The target is a PepSY domain-containing protein from Betaproteobacteria.

Target sequence: MHTTLRLISALLLLSAAGAATAGPTCTNEPESQWIPEAEMTKRFQALGYKDDVKKLHVSKGKCWEIYGTDKQGRKVEVYFHPITGAIAEENVKN

Starting nanobody, numbered sequentially along the chain: EVQLLESGGGEVQPGGSLRLSCAASGSRIEGQVLSWYRQAPGKQREWVSTILSGGYTLYAESVKGRFTISRDNAKNTLYLQMSSLRAEDTAVYYCARFKPGGGPPVHAEFYWGQGTLVTVKP

Structure prediction before any mutation:
Amino acid sequence: MHTTLRLISALLLLSAAGAATAGPTCTNEPESQWIPEAEMTKRFQALGYKDDVKKLHVSKGKCWEIYGTDKQGRKVEVYFHPITGAIAEENVKN
Amino acid sequence: EVQLLESGGGEVQPGGSLRLSCAASGSRIEGQVLSWYRQAPGKQREWVSTILSGGYTLYAESVKGRFTISRDNAKNTLYLQMSSLRAEDTAVYYCARFKPGGGPPVHAEFYWGQGTLVTVKP
């Protein structure tokens, strides 16, 4: 019987929730070399998202993670690559 | 081999202008994300400006309104037009290209030039 501690070590707990928070991986470069927060906000708006950013922060994978609203009024979570300005991932939150 | 070669640096008085060039070889710059960075003595390298693949431009607050990034795909060259130069703009300026292909691999790739010195004299 090797129902291992693996299943349990989980403890955790490693349930989908935790693992799922690992959005995309963007960069290992220092933040001094990134497109800064203010410019990423402008980029977000220039792509047609609404001018109502709820939250913007550095994600676990070192991306700019922006919560806002798309053109259709849907809540979105968008990850931007801080060097290239490209959308690395977009999730609609309903 | 991708290479980037900066030129156009030099000495200038406060309020003066310079145009920096970054000639690329080994691959085309069309459709790429291209940036300028600078490093003053004793400081870490800092972001100055980026032109995105679609042509959208971004600027550090400290240079907005004074610097203009552009590219010429036919000449495979990135430019930085600098005007209203100030003493704090004195630095080695580098152009950089992030390797295309989207999300970062375990070994993300940046291509750097060797830099060109801009000195704004008091």

All structures and binding effects here are computed predictions, not measurements.

## Trial 1: p.Leu52Asn/p.Gly103Glu

The binder's Leu52, in CDR2, rests against target Arg43, while Gly103 in CDR3 has no steady contact. Compared with the starting nanobody, our first parent sequence, the predicted binding outcome is a loss. No reliable pose emerges, and neither substitution can be singled out.

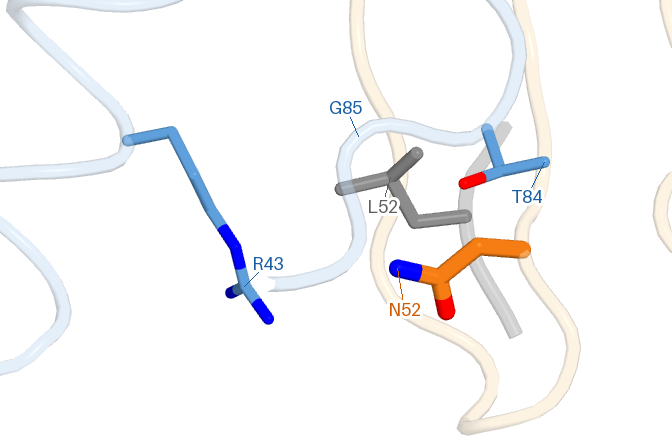
p.Leu52Asn near target Arg43, Thr84 and Gly85, with the old side chain gray, the new one orange and target residues blue. Throughout, dashed lines are the polar contacts of just the one model drawn; the text counts only contacts that most of the models share.

## Trial 2: p.Leu58Tyr

Leu58 in CDR2 nestles against target Ile35 and Glu39. Tyrosine here is predicted to be highly detrimental to binding. The binder can no longer be placed confidently, perhaps because the larger ring does not fit where leucine did.

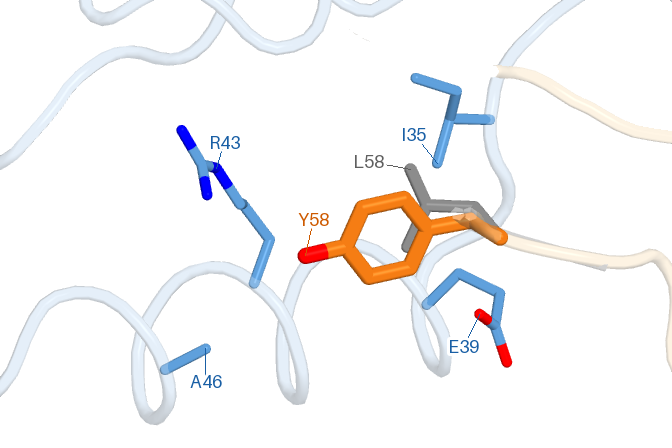
p.Leu58Tyr laid onto the parent's pose, near target Ile35 and Glu39.

## Trial 3: p.Tyr56Phe/p.Pro105Asn

Tyr56 in CDR2 lies on the target's helical Arg43 and Ala46, and Pro105 in CDR3 has no steady partner. With both substituted, modelled binding rises, making this the parent sequence. Phe56 keeps the same contacts, so the hydroxyl looks dispensable, while Asn105 gains none. The contacts do not reveal which substitution helps.

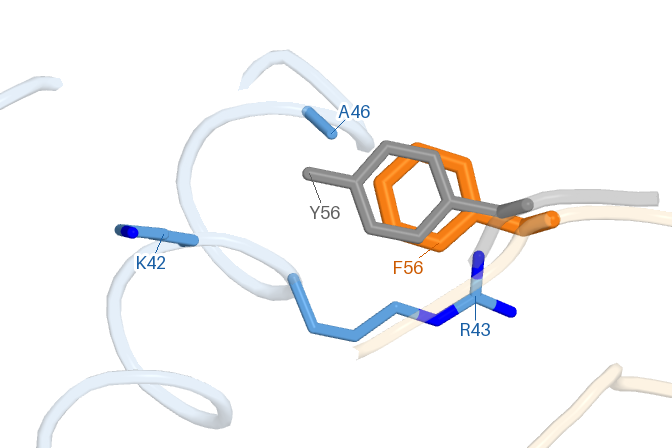
p.Tyr56Phe beside target Lys42, Arg43 and Ala46.

## Trial 4: p.Glu30Ser/p.Pro100Leu

Neither Glu30 in CDR1 nor Pro100 in CDR3 consistently touches the target. The sequence containing both substitutions is predicted to bind more tightly and becomes the parent sequence. The pose shifts, Leu100 grazes target Thr84, and binder Glu109 leaves target Thr27. Removing proline may let CDR3 settle differently, although Ser30 could contribute without making contact.

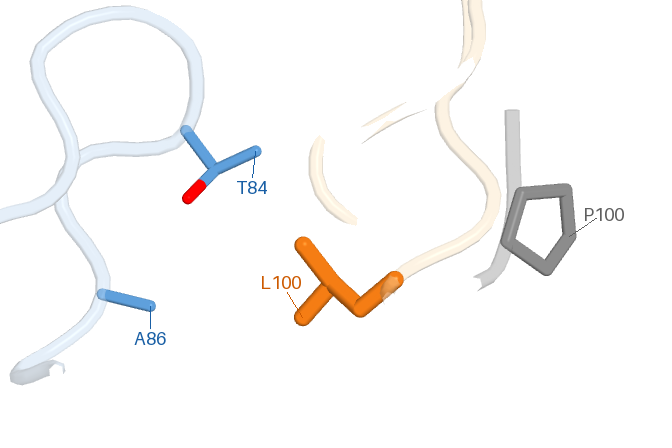
p.Pro100Leu near target Thr84 and Ala86.

## Trial 5: p.Leu52Asp

This substitution puts a negative charge where Leu52 meets target Arg43. Against the parent sequence, the computed outcome is a loss. No salt bridge to the arginine forms. The binder docks differently, with Asp52 hydrogen bonding to target Thr27 and the Asn28 backbone, beside the like-charged Glu29. Together with trial 1, this suggests that position 52 prefers nonpolar packing against the arginine.

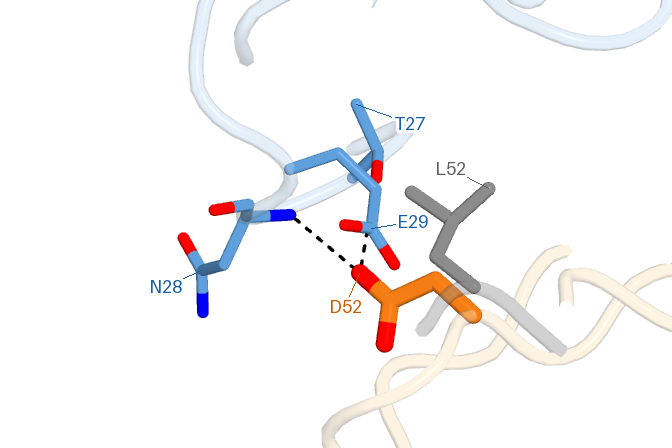
p.Leu52Asp near target Thr27, Asn28 and Glu29, with the parent laid onto the new pose.

## Trial 6: p.Leu52Asp/p.Pro104Leu

Aspartate again replaces the leucine on target Arg43, joined by a substitution at CDR3's Pro104, currently without a steady contact. The pair is predicted to be strongly detrimental. Asp52 again moves to target Thr27, Asn28 and Glu29, and Leu104 finds no partner. The larger loss than in trial 5 suggests that proline helps shape the loop.

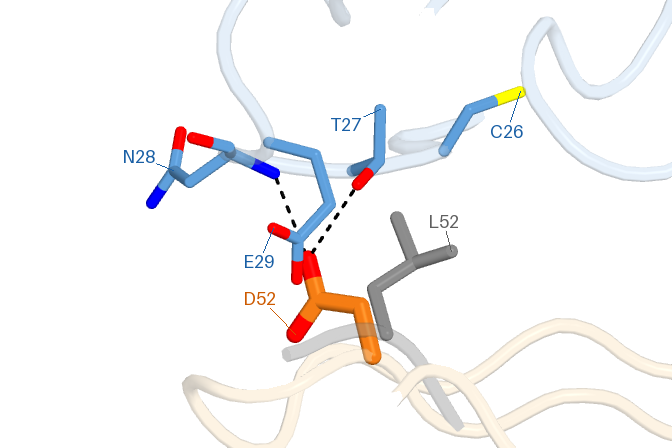
p.Leu52Asp near target Cys26 through Glu29, with the parent laid onto the new pose.

## Trial 7: p.His107Lys

His107 in CDR3 brushes target Thr25 and Cys26. With lysine there, modelled binding drops. Lys107 holds no steady contact, so a flexible, charged chain may sit less readily against this target loop than histidine's ring.

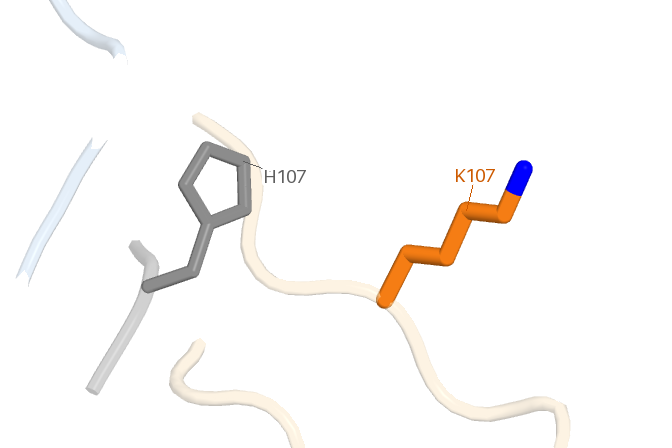
p.His107Lys, with the parent laid onto the new pose and no target residue close enough to draw.

## Trial 8: p.Thr50Met/p.His107Val

Thr50 in CDR2 only just reaches target Ile35, as His107 does target Thr25 and Cys26. The sequence with both substitutions is predicted to bind more loosely. Met50 presses on Ile35, but Val107 merely skims Cys26, and binder Val33 loses target Thr84. Closer packing in one place may come at a cost elsewhere.

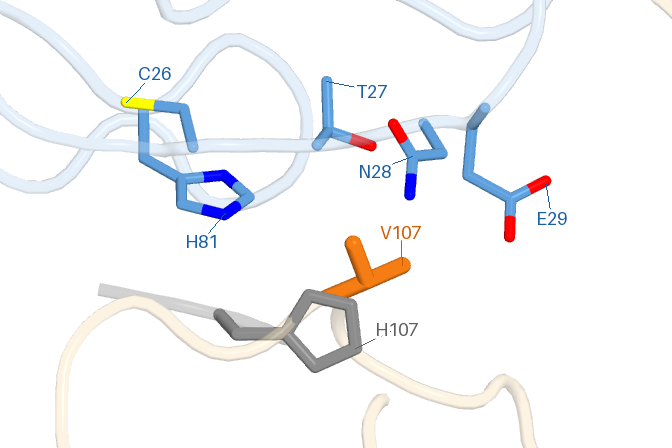
p.His107Val near target Cys26, Thr27 and His81.

## Trial 9: p.Thr57Tyr/p.Ala108His

The backbone of CDR2's Thr57 hydrogen bonds to target Lys42, and CDR3's Ala108 lightly touches target Cys26, His81 and Thr84. Relative to the parent sequence, the predicted outcome is a large loss. Tyr57 only grazes target Glu39 and Lys42, and His108 has no steady contact. Binder Phe56 picks up packing on target Arg43, but framework Gln44 loses its hydrogen bond to target Ser32. Either bulkier residue might unseat the binder.

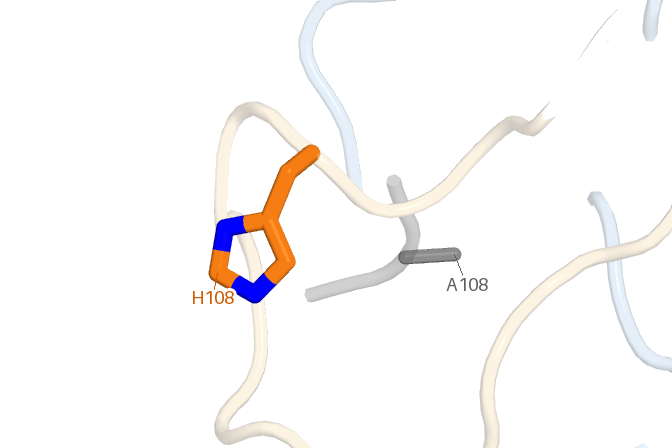
p.Ala108His, with the parent laid onto the new pose and no target residue close enough to draw.

## Trial 10: p.Asn105His

Asn105 now makes glancing contact with target Thr25. Applied to this binder, histidine is predicted to be detrimental. It touches Thr25 just as lightly, so the contacts leave the loss unexplained.

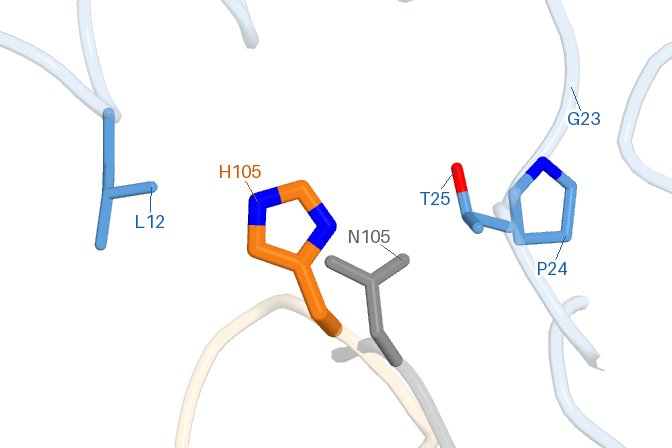
p.Asn105His near target Gly23, Pro24 and Thr25.

## Trial 11: p.Val106Leu

Val106 in CDR3 skims target Thr25 and Cys26. With leucine, modelled binding rises, and the substitution joins the parent sequence. Leu106 packs against target Cys26 and Ala88, while its backbone hydrogen bonds to target His81 and the Thr25 backbone. Binder Phe56 and Ala108 gain packing on target Arg43 and Ile83 respectively, though binder Gln44 loses its bond to target Ser32. Leucine's extra reach probably seats the loop where its backbone can pair with the target.

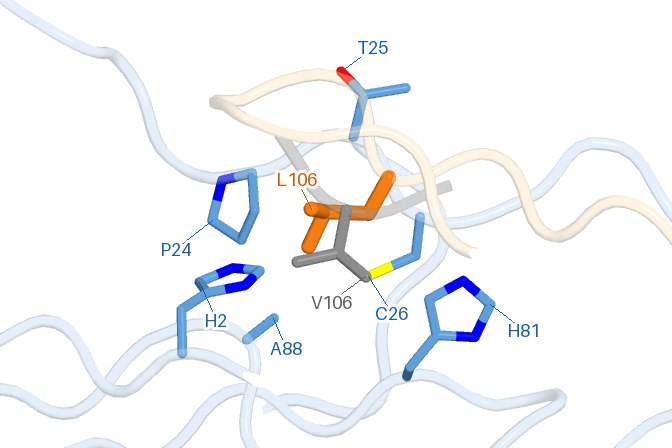
p.Val106Leu among target Thr25, Cys26, His81 and Ala88.

## Trial 12: p.Phe98Tyr/p.Leu100Tyr

In CDR3, Phe98 covers target Ile83 and Thr84, and Leu100 now leans on target His81 and Thr84. The double tyrosine sequence is predicted to bind far more loosely. Tyr98 adds a hydrogen bond to His81, but Tyr100 loses steady contact. Binder Arg45 and Leu106 lose hydrogen bonds to target Gln33 and Thr25 respectively, and binder Trp47 leaves target Trp34. The added bulk seems to disturb the wider interface.

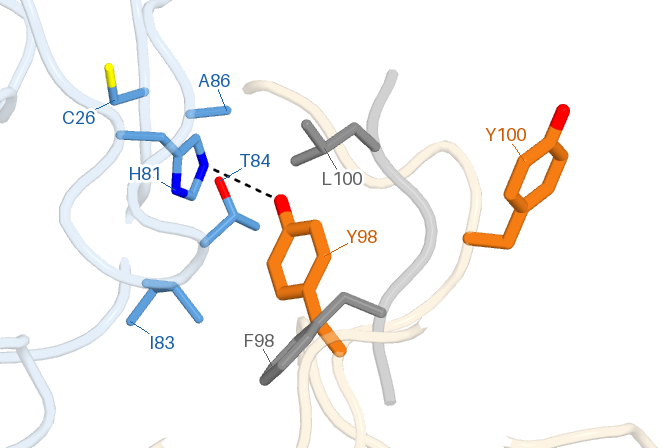
p.Phe98Tyr/p.Leu100Tyr near target His81, Ile83 and Thr84.

## Trial 13: p.Phe98Ile

A branched side chain replaces the Phe98 ring over target Ile83 and Thr84. Compared with the parent sequence, the computed outcome is a loss. Ile98 reaches both residues, but framework Arg45 loses its hydrogen bond to target Gln33. Being hydrophobic is apparently not enough here, and shape may matter too.

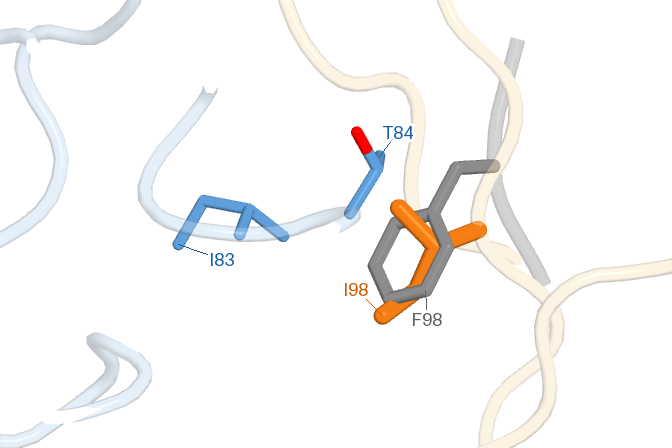
p.Phe98Ile beside target Ile83 and Thr84.

## Trial 14: p.Leu58His/p.Pro104Asn

Leu58 sits on target Ile35 and Glu39, and Pro104 now shares a backbone hydrogen bond with target Thr25. Substituting both is predicted to be very damaging to binding. No dependable pose remains. Earlier trials suggest that both positions are sensitive, so either could be responsible.

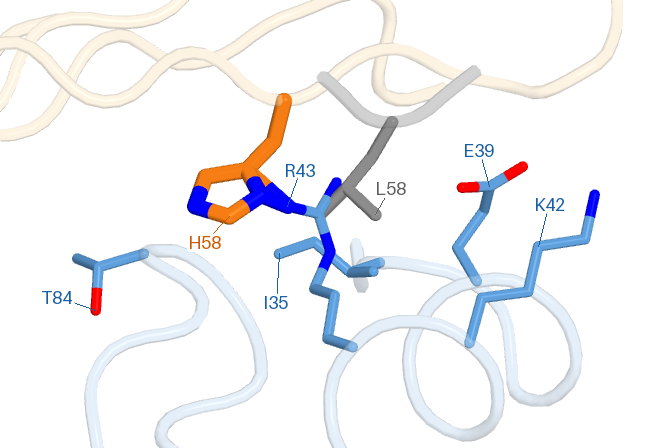
p.Leu58His near target Ile35, Glu39 and Lys42.

## Trial 15: p.Leu106Lys/p.Phe110Asn

Leu106 ties CDR3 to target Thr25, Cys26, His81 and Ala88, while Phe110, in the same loop, rests on target Glu29 and Ile83. With this pair, modelled binding drops sharply. The binder has no convincing placement, plausibly because two nonpolar anchors turn polar at once.

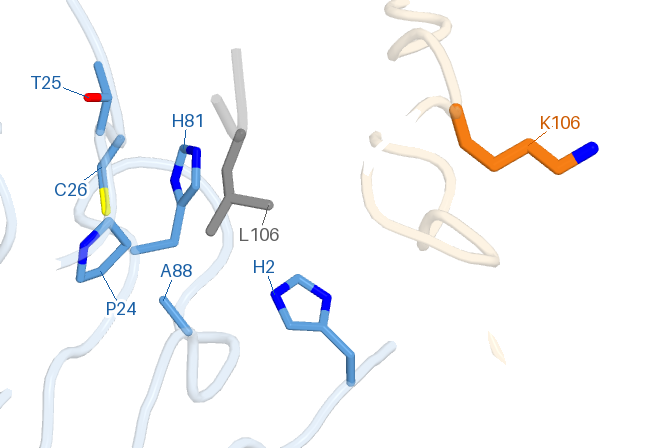
p.Leu106Lys laid onto the parent's pose, near target Cys26, His81 and Ala88.

## Trial 16: p.Gly103Phe

Gly103 has no side chain and no steady target contact. The sequence containing phenylalanine is predicted to bind more tightly and becomes the parent sequence. The ring lies against target Pro24 and Glu89, probably helping by extending the interface. Aromatic rings often pack well on proline.

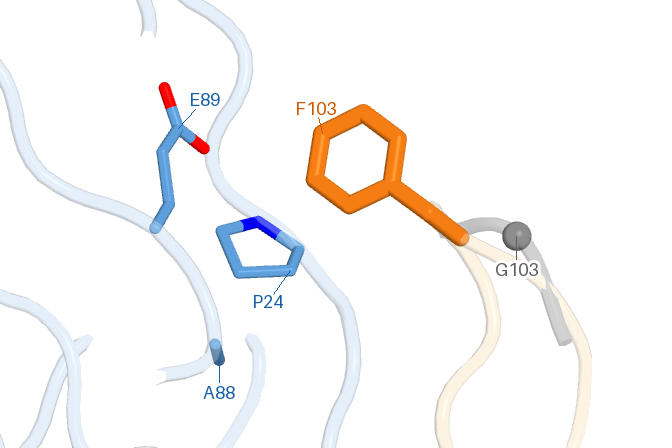
p.Gly103Phe beside target Pro24, Ala88 and Glu89.

## Trial 17: p.Pro104His

Pro104 pairs its backbone with that of target Thr25. Against the parent sequence, the predicted outcome for histidine is a large loss. His104 keeps the bond and reaches target Gly23, but neighboring Phe103 comes off target Pro24. Proline's rigidity may organize this loop, which would fit the losses in trials 6 and 14.

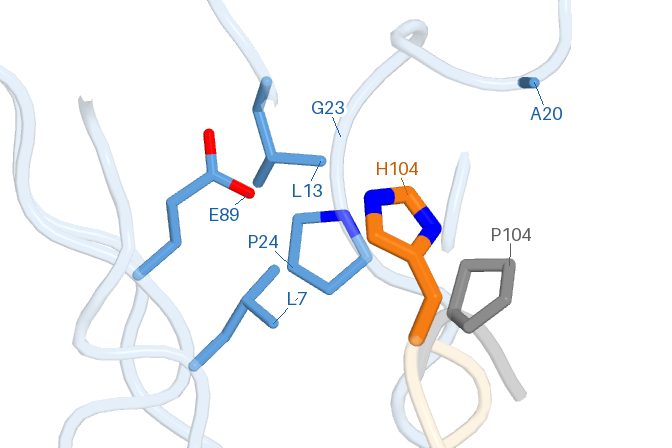
p.Pro104His near target Gly23, Pro24 and Glu89.

## Trial 18: p.Phe98Tyr

This substitution adds only a hydroxyl to the ring covering target Ile83 and Thr84. It is predicted to be detrimental to binding. Tyr98 keeps both contacts and forms no hydrogen bond to the target, so the cost may come from partly burying an unpaired polar group.

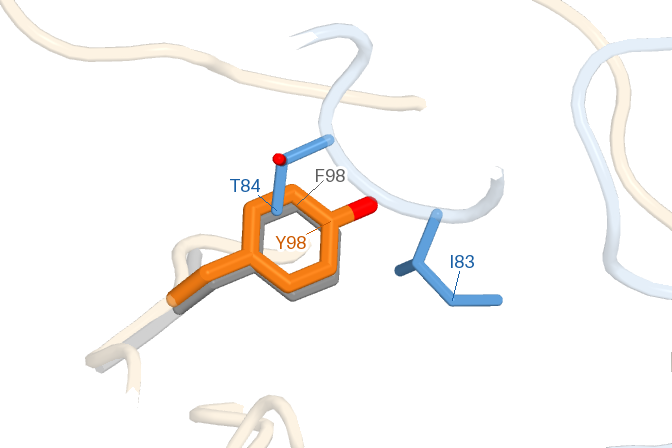
p.Phe98Tyr beside target Ile83 and Thr84.

## Trial 19: p.Leu100Tyr/p.Leu106Trp

Leu100 contacts target His81 and Thr84, and Leu106 engages target Thr25, His81 and Ala88. The sequence with both aromatics is predicted to bind much more loosely. Tyr100 gains a hydrogen bond to Thr84, and Trp106 keeps His81 and Ala88. However, both backbone bonds to Thr25 vanish, and binder Phe103 leaves target Pro24 and Glu89. One or both rings may push CDR3 out of place.

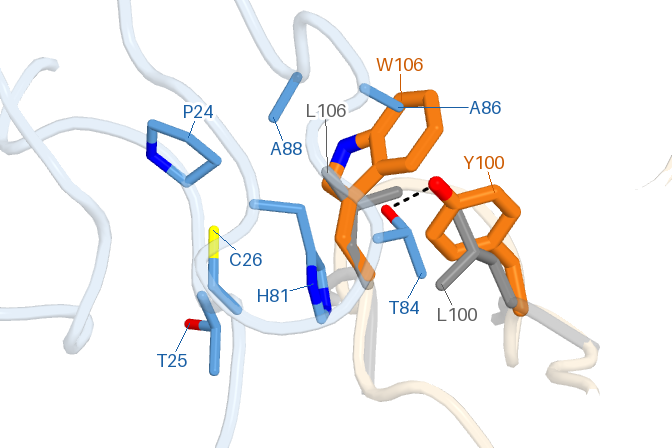
p.Leu100Tyr/p.Leu106Trp near target Thr25, His81, Thr84 and Ala88.

## What the predictions favor

The best design comes from trial 16, carries p.Glu30Ser/p.Tyr56Phe/p.Pro100Leu/p.Gly103Phe/p.Pro105Asn/p.Val106Leu, and is predicted to bind far better than the start, in a confident pose.

Final sequence: EVQLLESGGGEVQPGGSLRLSCAASGSRISGQVLSWYRQAPGKQREWVSTILSGGFTLYAESVKGRFTISRDNAKNTLYLQMSSLRAEDTAVYYCARFKLGGFPNLHAEFYWGQGTLVTVKP

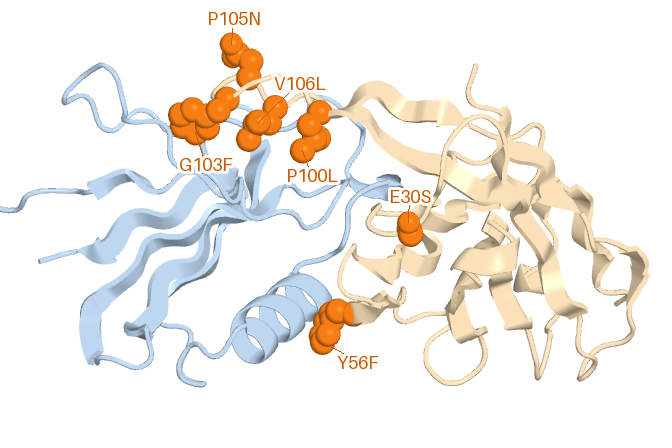
The final complex, with the target pale blue, the binder pale orange and substituted side chains as orange spheres.

Along target Ser32 to Ala46, the predictions favor nonpolar packing from binder Leu52, Phe56 and Leu58. The framework shares this work: Trp47 spans target Gln33 through Pro36 and Glu39, and Lys64 forms a salt bridge with Glu39.

Over target His81, Ile83 and Thr84, they favor a hydrophobic CDR3 surface built from Phe98, Leu100, a small Ala108 and Phe110. Beside it, they favor an aromatic ring at binder position 103, proline at 104 and leucine at 106, the last two bonding to target Thr25 through their backbones.

The predictions argue against small polar residues at 52, rings at 58, lysine at 107, and replacing Phe98 or Pro104. They favor added bulk only where it leaves the surrounding packing and backbone hydrogen bonds in place.